# Designing a minibinder against a DUF4351 domain-containing protein

The target is a DUF4351 domain-containing protein from Bacillota.

Target sequence: MCEAMDRLFQRFEDRGMEKGETIGFEKGKREEKQNTLKEQLKVKLGTLSSSLEKQLTNTSLEKLNELTLNIFNVTNEEDVLKIIN

Starting binder sequence: NSDEEPDTPESKKKKKRLKKKLDFLERKVKEIEDKKTKKYMKKILKLAYIIVESNNKKIKKKAEKEATKDMAPVVNNPDTSGILDPIIIVLLSQ

Backbone model:
């Protein structure tokens, strides 16, 4: 669990050290957000069902940002579904 | 006091490791040009240091709630995701 979080953090650190330029193309920003949230949820919940992964892939950036604001209060997949649906 | 967690050698090592990650993110926050965004990110980061350093569960939870409030003004700003998301990773790592 902690090792997965360390690897995720290392990827962010490596991006910042390599270029120093913004990576934020609008097209890729939603995809990066959903991928980050999927990994955060996998670490926090243990696993992430294929159904929820698919729903996160189809979730708008607005809802993904709402999920970020609630991430510390999420304890199960139902909590996630209430936020993104 | 049931709210106080033990300050073991393992806990101290973890705090040191997480603090180093926050120090890296502090340098990124200093690079933010927008004054309003930088102000909120500094508040979030200050609360993150409190959360990492505290042994008190209630202090940590209160600080998490406060940090979440300060995230709302900046969560929609795509320029912050490269700093905000890693801060969240640090806080989830406790």

All structures and binding changes described here are computed predictions, not measurements.

## Trial 1

Problem: Would the I88Y variant be predicted to lose grip on the target?

Solution: Yes, its modelled grip loosens greatly. Ile88, in binder helix 5, rests against the target's Phe72. With tyrosine there, no reliable binding arrangement emerges, perhaps because the larger ring fits poorly in these surroundings. The starting design stays.

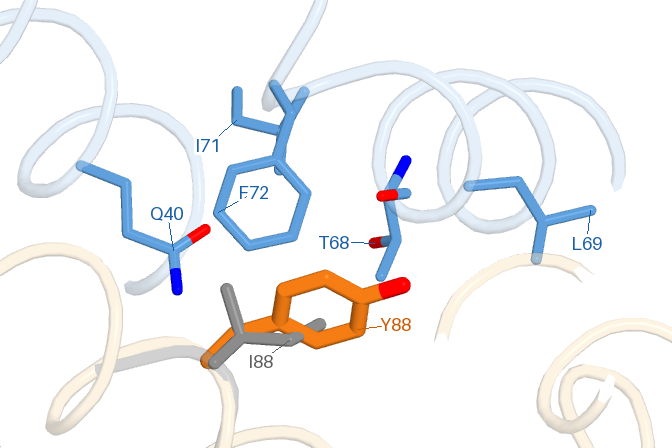
I88Y near target Thr68, Ile71 and Phe72, with the old side chain gray, the new one orange and target residues blue. In every panel, a dashed line is a polar contact in that particular model; the discussion ignores those that don't recur across predictions.

## Trial 2

Problem: Does T68Y reduce the binder's predicted affinity?

Solution: Yes, computed affinity falls sharply. In binder helix 3, Thr68 touches target Leu69, while tyrosine also reaches Ile71 and Phe72. However, binder Ile88 and Leu91 lose Phe72, and binder Asp85 loses its salt bridge to target Lys33. The ring may displace better interactions than it adds, so threonine stays.

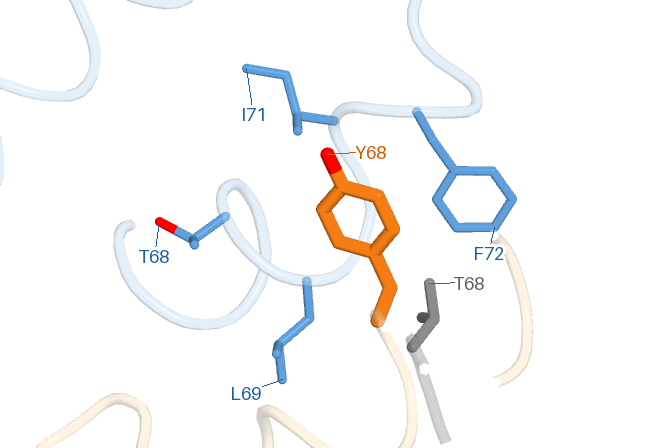
T68Y beside target Leu69, Ile71 and Phe72.

## Trial 3

Problem: Rate E64K with I89L as a modification to binding.

Solution: Neutral, the prediction suggests. Binder position 64, in helix 3, still touches target Phe72 despite its reversed charge. In helix 5, Leu89 adds target Phe9 and Val43 to its neighbors, but salt bridges to target Asp6 and Lys33 disappear elsewhere. Gains and losses may cancel. The pair is not adopted.

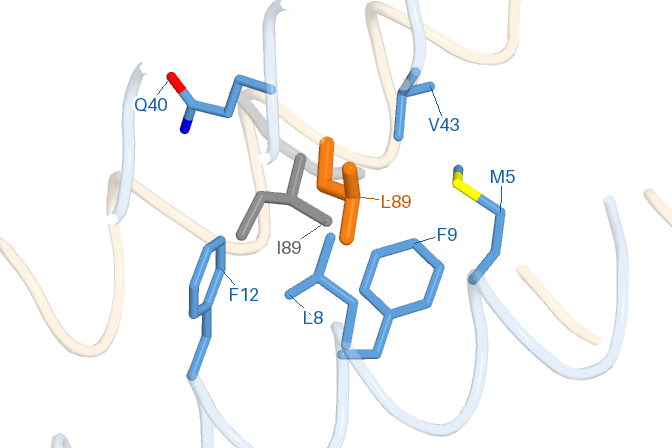
I89L among target Met5, Leu8, Phe9, Phe12 and Val43.

## Trial 4

Problem: If V75G and N76L were made together, would the modelled grip loosen?

Solution: Yes, it is predicted to loosen severely. In binder helix 4, Val75 lies against target Asn65, Thr68 and Leu69, and binder Asn76 hydrogen-bonds to Asn65. The variant cannot be placed with confidence and is dropped. Glycine removes a side chain and can destabilize helices, while leucine's side chain cannot hydrogen-bond, so either could be responsible.

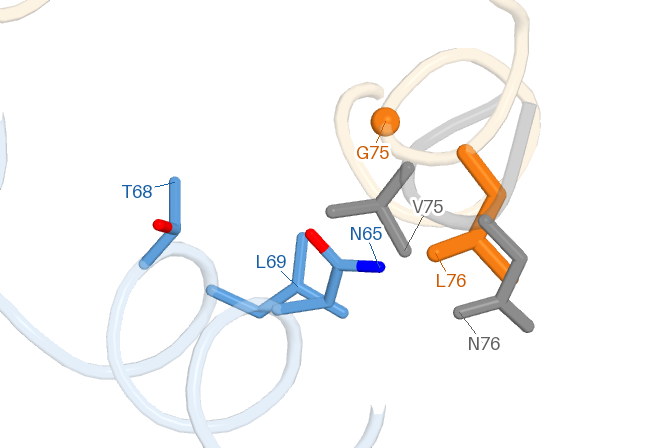
V75G and N76L beside target Asn65, Thr68 and Leu69.

## Trial 5

Problem: Does S93A lower the computed affinity?

Solution: No, predicted affinity seems steady. Serine and alanine both touch target Met5 from binder helix 5, suggesting that the hydroxyl contributes little. Serine stays.

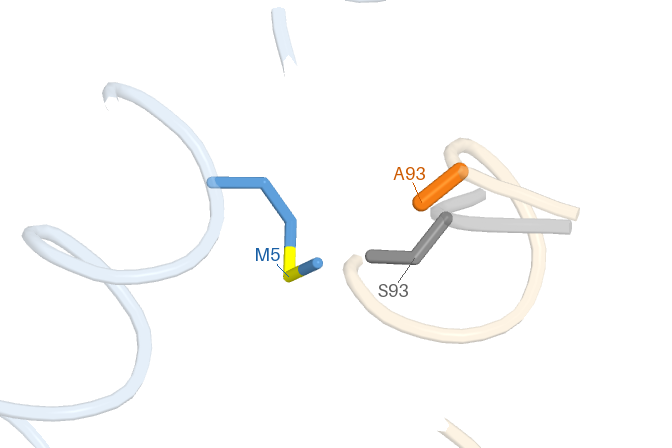
S93A next to target Met5.

## Trial 6

Problem: How does D85I rate as a change to binding?

Solution: Harmful, according to the prediction. Asp85, in binder helix 5, forms a salt bridge with target Lys33 and touches Phe12 and Thr36. Isoleucine keeps only Phe12, and probably suits this partly polar site less well. Aspartate stays.

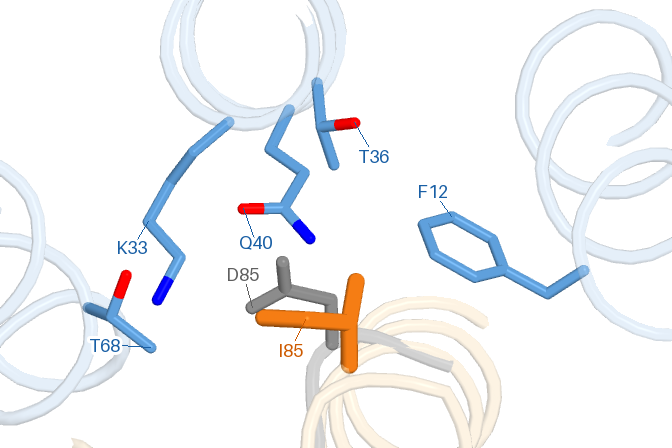
D85I near target Phe12, Lys33 and Thr36.

## Trial 7

Problem: Would an E64D variant be expected to lose its hold?

Solution: Yes, its predicted hold weakens greatly. Glu64 reaches target Phe72 from binder helix 3, whereas the aspartate variant has no dependable bound structure. Since lysine keeps that contact in trial 3, length may matter more than charge. Glutamate stays.

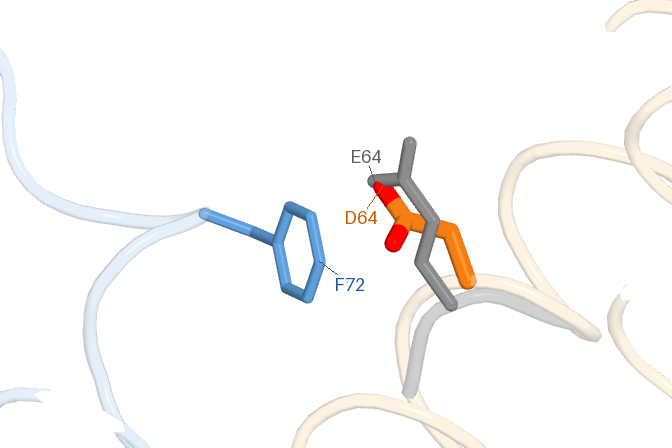
E64D near target Phe72, with the variant overlaid on the earlier design's pose.

## Trial 8

Problem: Does N76R reduce the modelled affinity?

Solution: No, predicted affinity increases. In binder helix 4, arginine trades the hydrogen bond to target Asn65 for packing against it, and forms a salt bridge with target Glu62. Binder Met71 also gains target Leu69. A long, positive side chain seems to suit this acidic neighborhood. This becomes the best design so far.

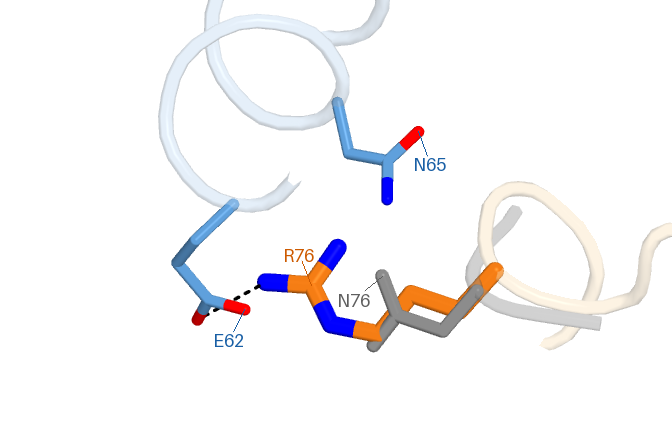
N76R beside target Glu62 and Asn65.

## Trial 9

Problem: Rate D85T as a modification to the best design so far.

Solution: Very harmful to predicted binding. Binder Asp85 now has a backbone hydrogen bond to target Gln40, alongside its Lys33 salt bridge and Thr36 contact. Threonine touches only target Phe12, and binder Arg76 slips off target Asn65. A small, neutral polar group appears insufficient, and it is not kept.

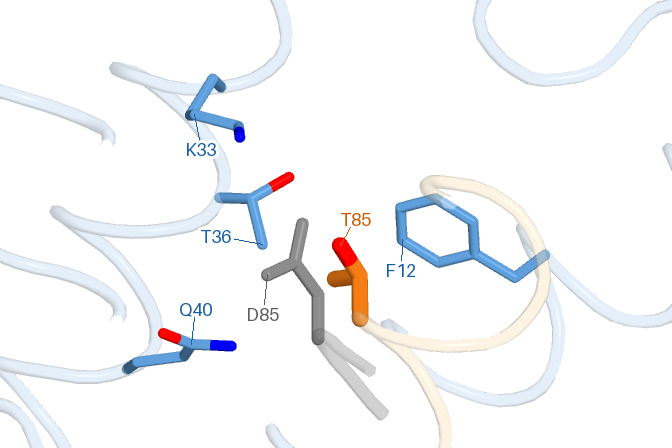
D85T near target Phe12, Lys33, Thr36 and Gln40.

## Trial 10

Problem: With Arg76 in the binder, would D85I loosen the computed grip?

Solution: Yes, the predicted loss is large. Isoleucine meets target Phe12 and Phe25 but gives up Lys33, Thr36 and Gln40. Hydrophobic contacts apparently cannot make up for aspartate's polar network, so Asp85 remains in the binder.

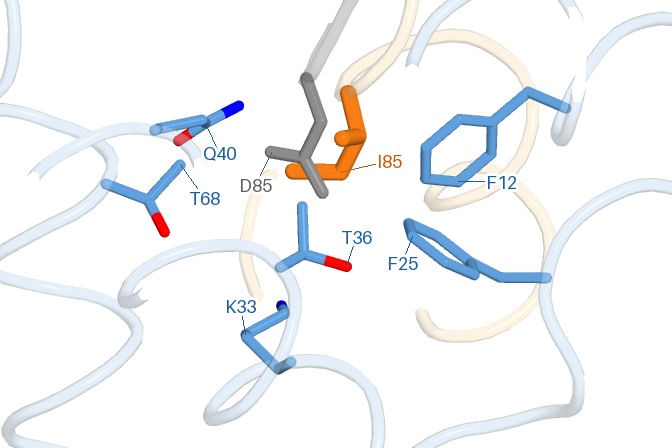
D85I among target Phe12, Phe25, Lys33, Thr36 and Gln40.

## Trial 11

Problem: Does I89L, as a single replacement, reduce predicted affinity?

Solution: No, computed affinity rises. In binder helix 5, leucine keeps target Met5 and Leu8 and exchanges Gln40 for Phe9 and Val43. Its different branching may fit this hydrophobic patch better. The neutral result in trial 3 includes E64K and lacks N76R, either of which might explain the difference. Leu89 joins Arg76 in the best design so far.

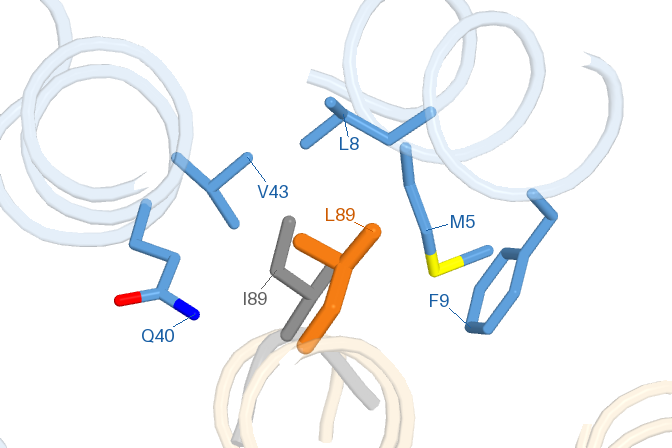
I89L among target Met5, Leu8, Phe9, Gln40 and Val43.

## Trial 12

Problem: Rate P86Q with I88Y as a modification to binding.

Solution: Beneficial, the prediction indicates. In binder helix 5, position 86 leaves target Phe9 and Phe12 to hydrogen-bond with Thr36. Binder Tyr88 keeps target Phe72 and trades Gln40 for Thr68. The binder shifts, and its Ser81 gains a hydrogen bond to target Lys33.

The shift may make room for the tyrosine that fares badly in trial 1, but neither replacement can take the credit alone. Both are carried forward.

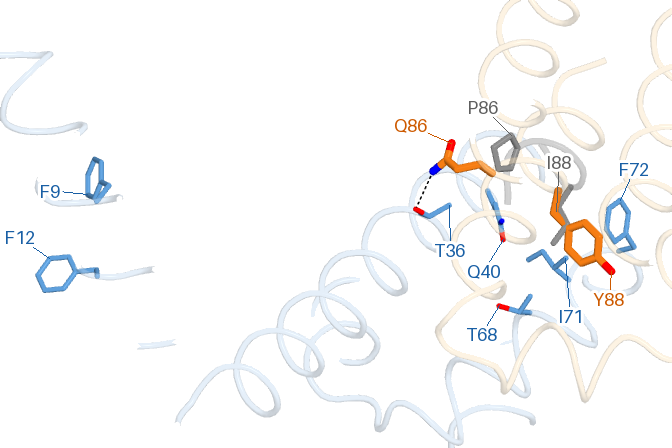
P86Q and I88Y with target Phe9, Phe12, Thr36, Thr68 and Phe72.

## Trial 13

Problem: Would a variant with A72F and V75N be predicted to lose grip?

Solution: Yes, its modelled grip loosens drastically. In binder helix 4, Ala72 and Val75 share target Leu69, and the valine also meets target Asn65 and Thr68. The variant finds no convincing placement and is discarded. Phenylalanine's bulk, asparagine's polarity or both could disturb this packing.

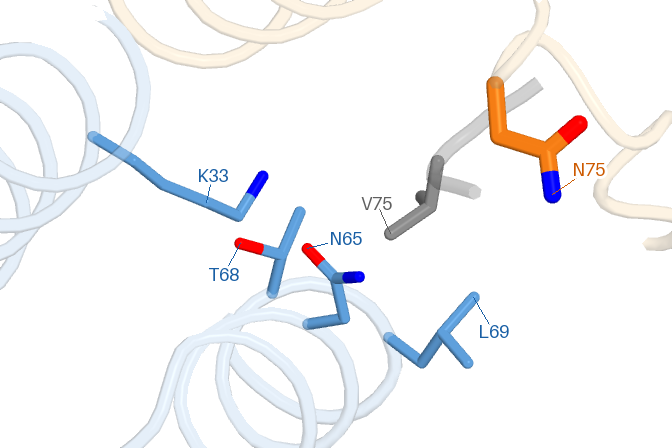
V75N near target Asn65, Thr68 and Leu69, with the variant overlaid on the earlier design's pose.

## Trial 14

Problem: Do V75T and L92F together lower the modelled affinity?

Solution: Yes, predicted affinity drops steeply. Threonine puts a hydroxyl at binder Val75's packing site, while phenylalanine enlarges binder Leu92, which meets target Gln40, Ile71 and Phe72 from helix 5. The resulting complex is too uncertain for contacts to explain the loss. Neither replacement is kept.

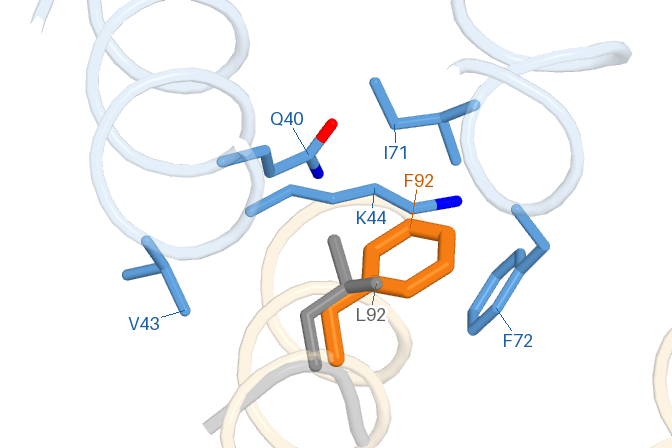
L92F near target Gln40, Ile71 and Phe72, with the variant overlaid on the earlier design's pose.

## Trial 15

Problem: How does L92F rate on its own?

Solution: Very harmful to computed binding. The ring keeps leucine's partners and adds target Lys44, but the binder moves and its Gln86 loses the hydrogen bond to target Thr36. Extra bulk may push helix 5 out of place, so leucine stays. This replacement could account for trial 14, leaving the effect of V75T unknown.

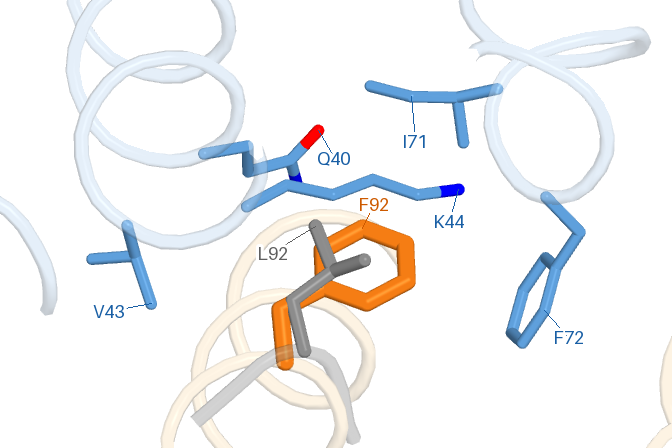
L92F near target Gln40, Lys44, Ile71 and Phe72, with the old binder overlaid on the new pose.

## Trial 16

Problem: If A72K were made, would the predicted grip loosen?

Solution: No, the modelled grip stays about the same. Lysine in binder helix 4 touches target Leu69 as alanine does, plausibly through its hydrocarbon stem. Binder Arg76 loses its salt bridge, by now with target Glu66, and the contacts do not explain why this costs so little. Alanine stays.

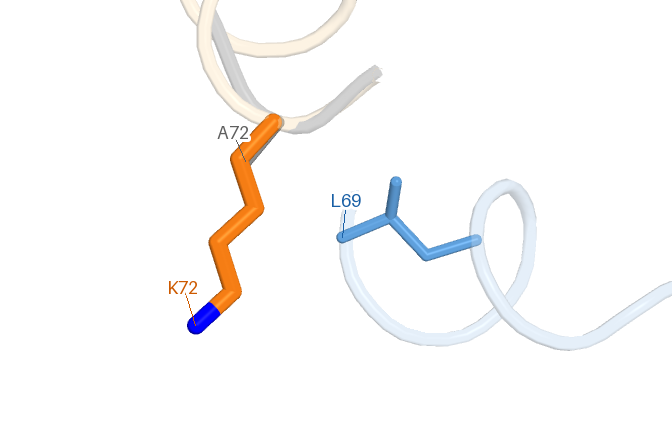
A72K beside target Leu69, with the old binder overlaid on the new pose.

## The overall best design

The design from trial 12 carries N76R, P86Q, I88Y and I89L. It is predicted to bind far better than the start, with a confidently modelled interface.

Final sequence: NSDEEPDTPESKKKKKRLKKKLDFLERKVKEIEDKKTKKYMKKILKLAYIIVESNNKKIKKKAEKEATKDMAPVVRNPDTSGILDQIYLVLLSQ

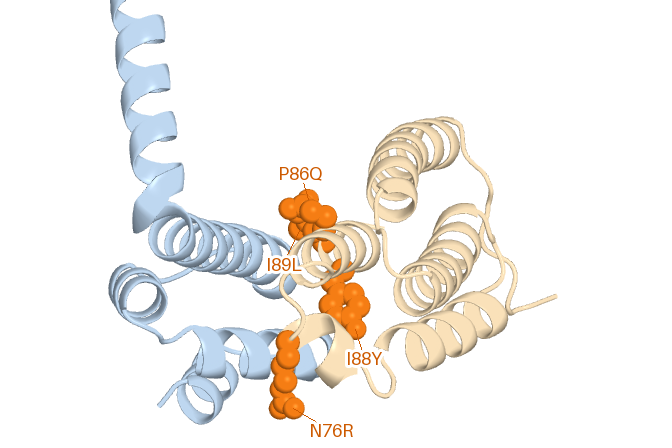
The final complex, with the target pale blue, the binder pale orange and side chains that differ from the start as orange spheres.

## What this target wants from a binder

The predictions favor close packing around target Leu69 and Phe72. Binder Ala72 and Val75 cover the leucine, while binder Glu64, Thr68, Tyr88, Leu91 and Leu92 surround the phenylalanine. Binder position 64 appears to need length, and positions 89 and 92 favor leucine, with Leu89 finally resting against target Glu39 and Gln40.

They also favor matched polar partners: binder Asp85 and Ser81 for target Lys33, binder Gln86 for target Thr36, and binder Arg76 for target Glu62 or Glu66. The binder's Gln86 and Tyr88 are supported only as a pair.

The predictions argue against aromatic bulk at binder positions 68 and 92, shortening position 64, and giving up aspartate at 85. Keeping binder Val75 is prudent, although its replacements are never tested alone. An added contact seems to help only when the rest of the interface can accommodate it.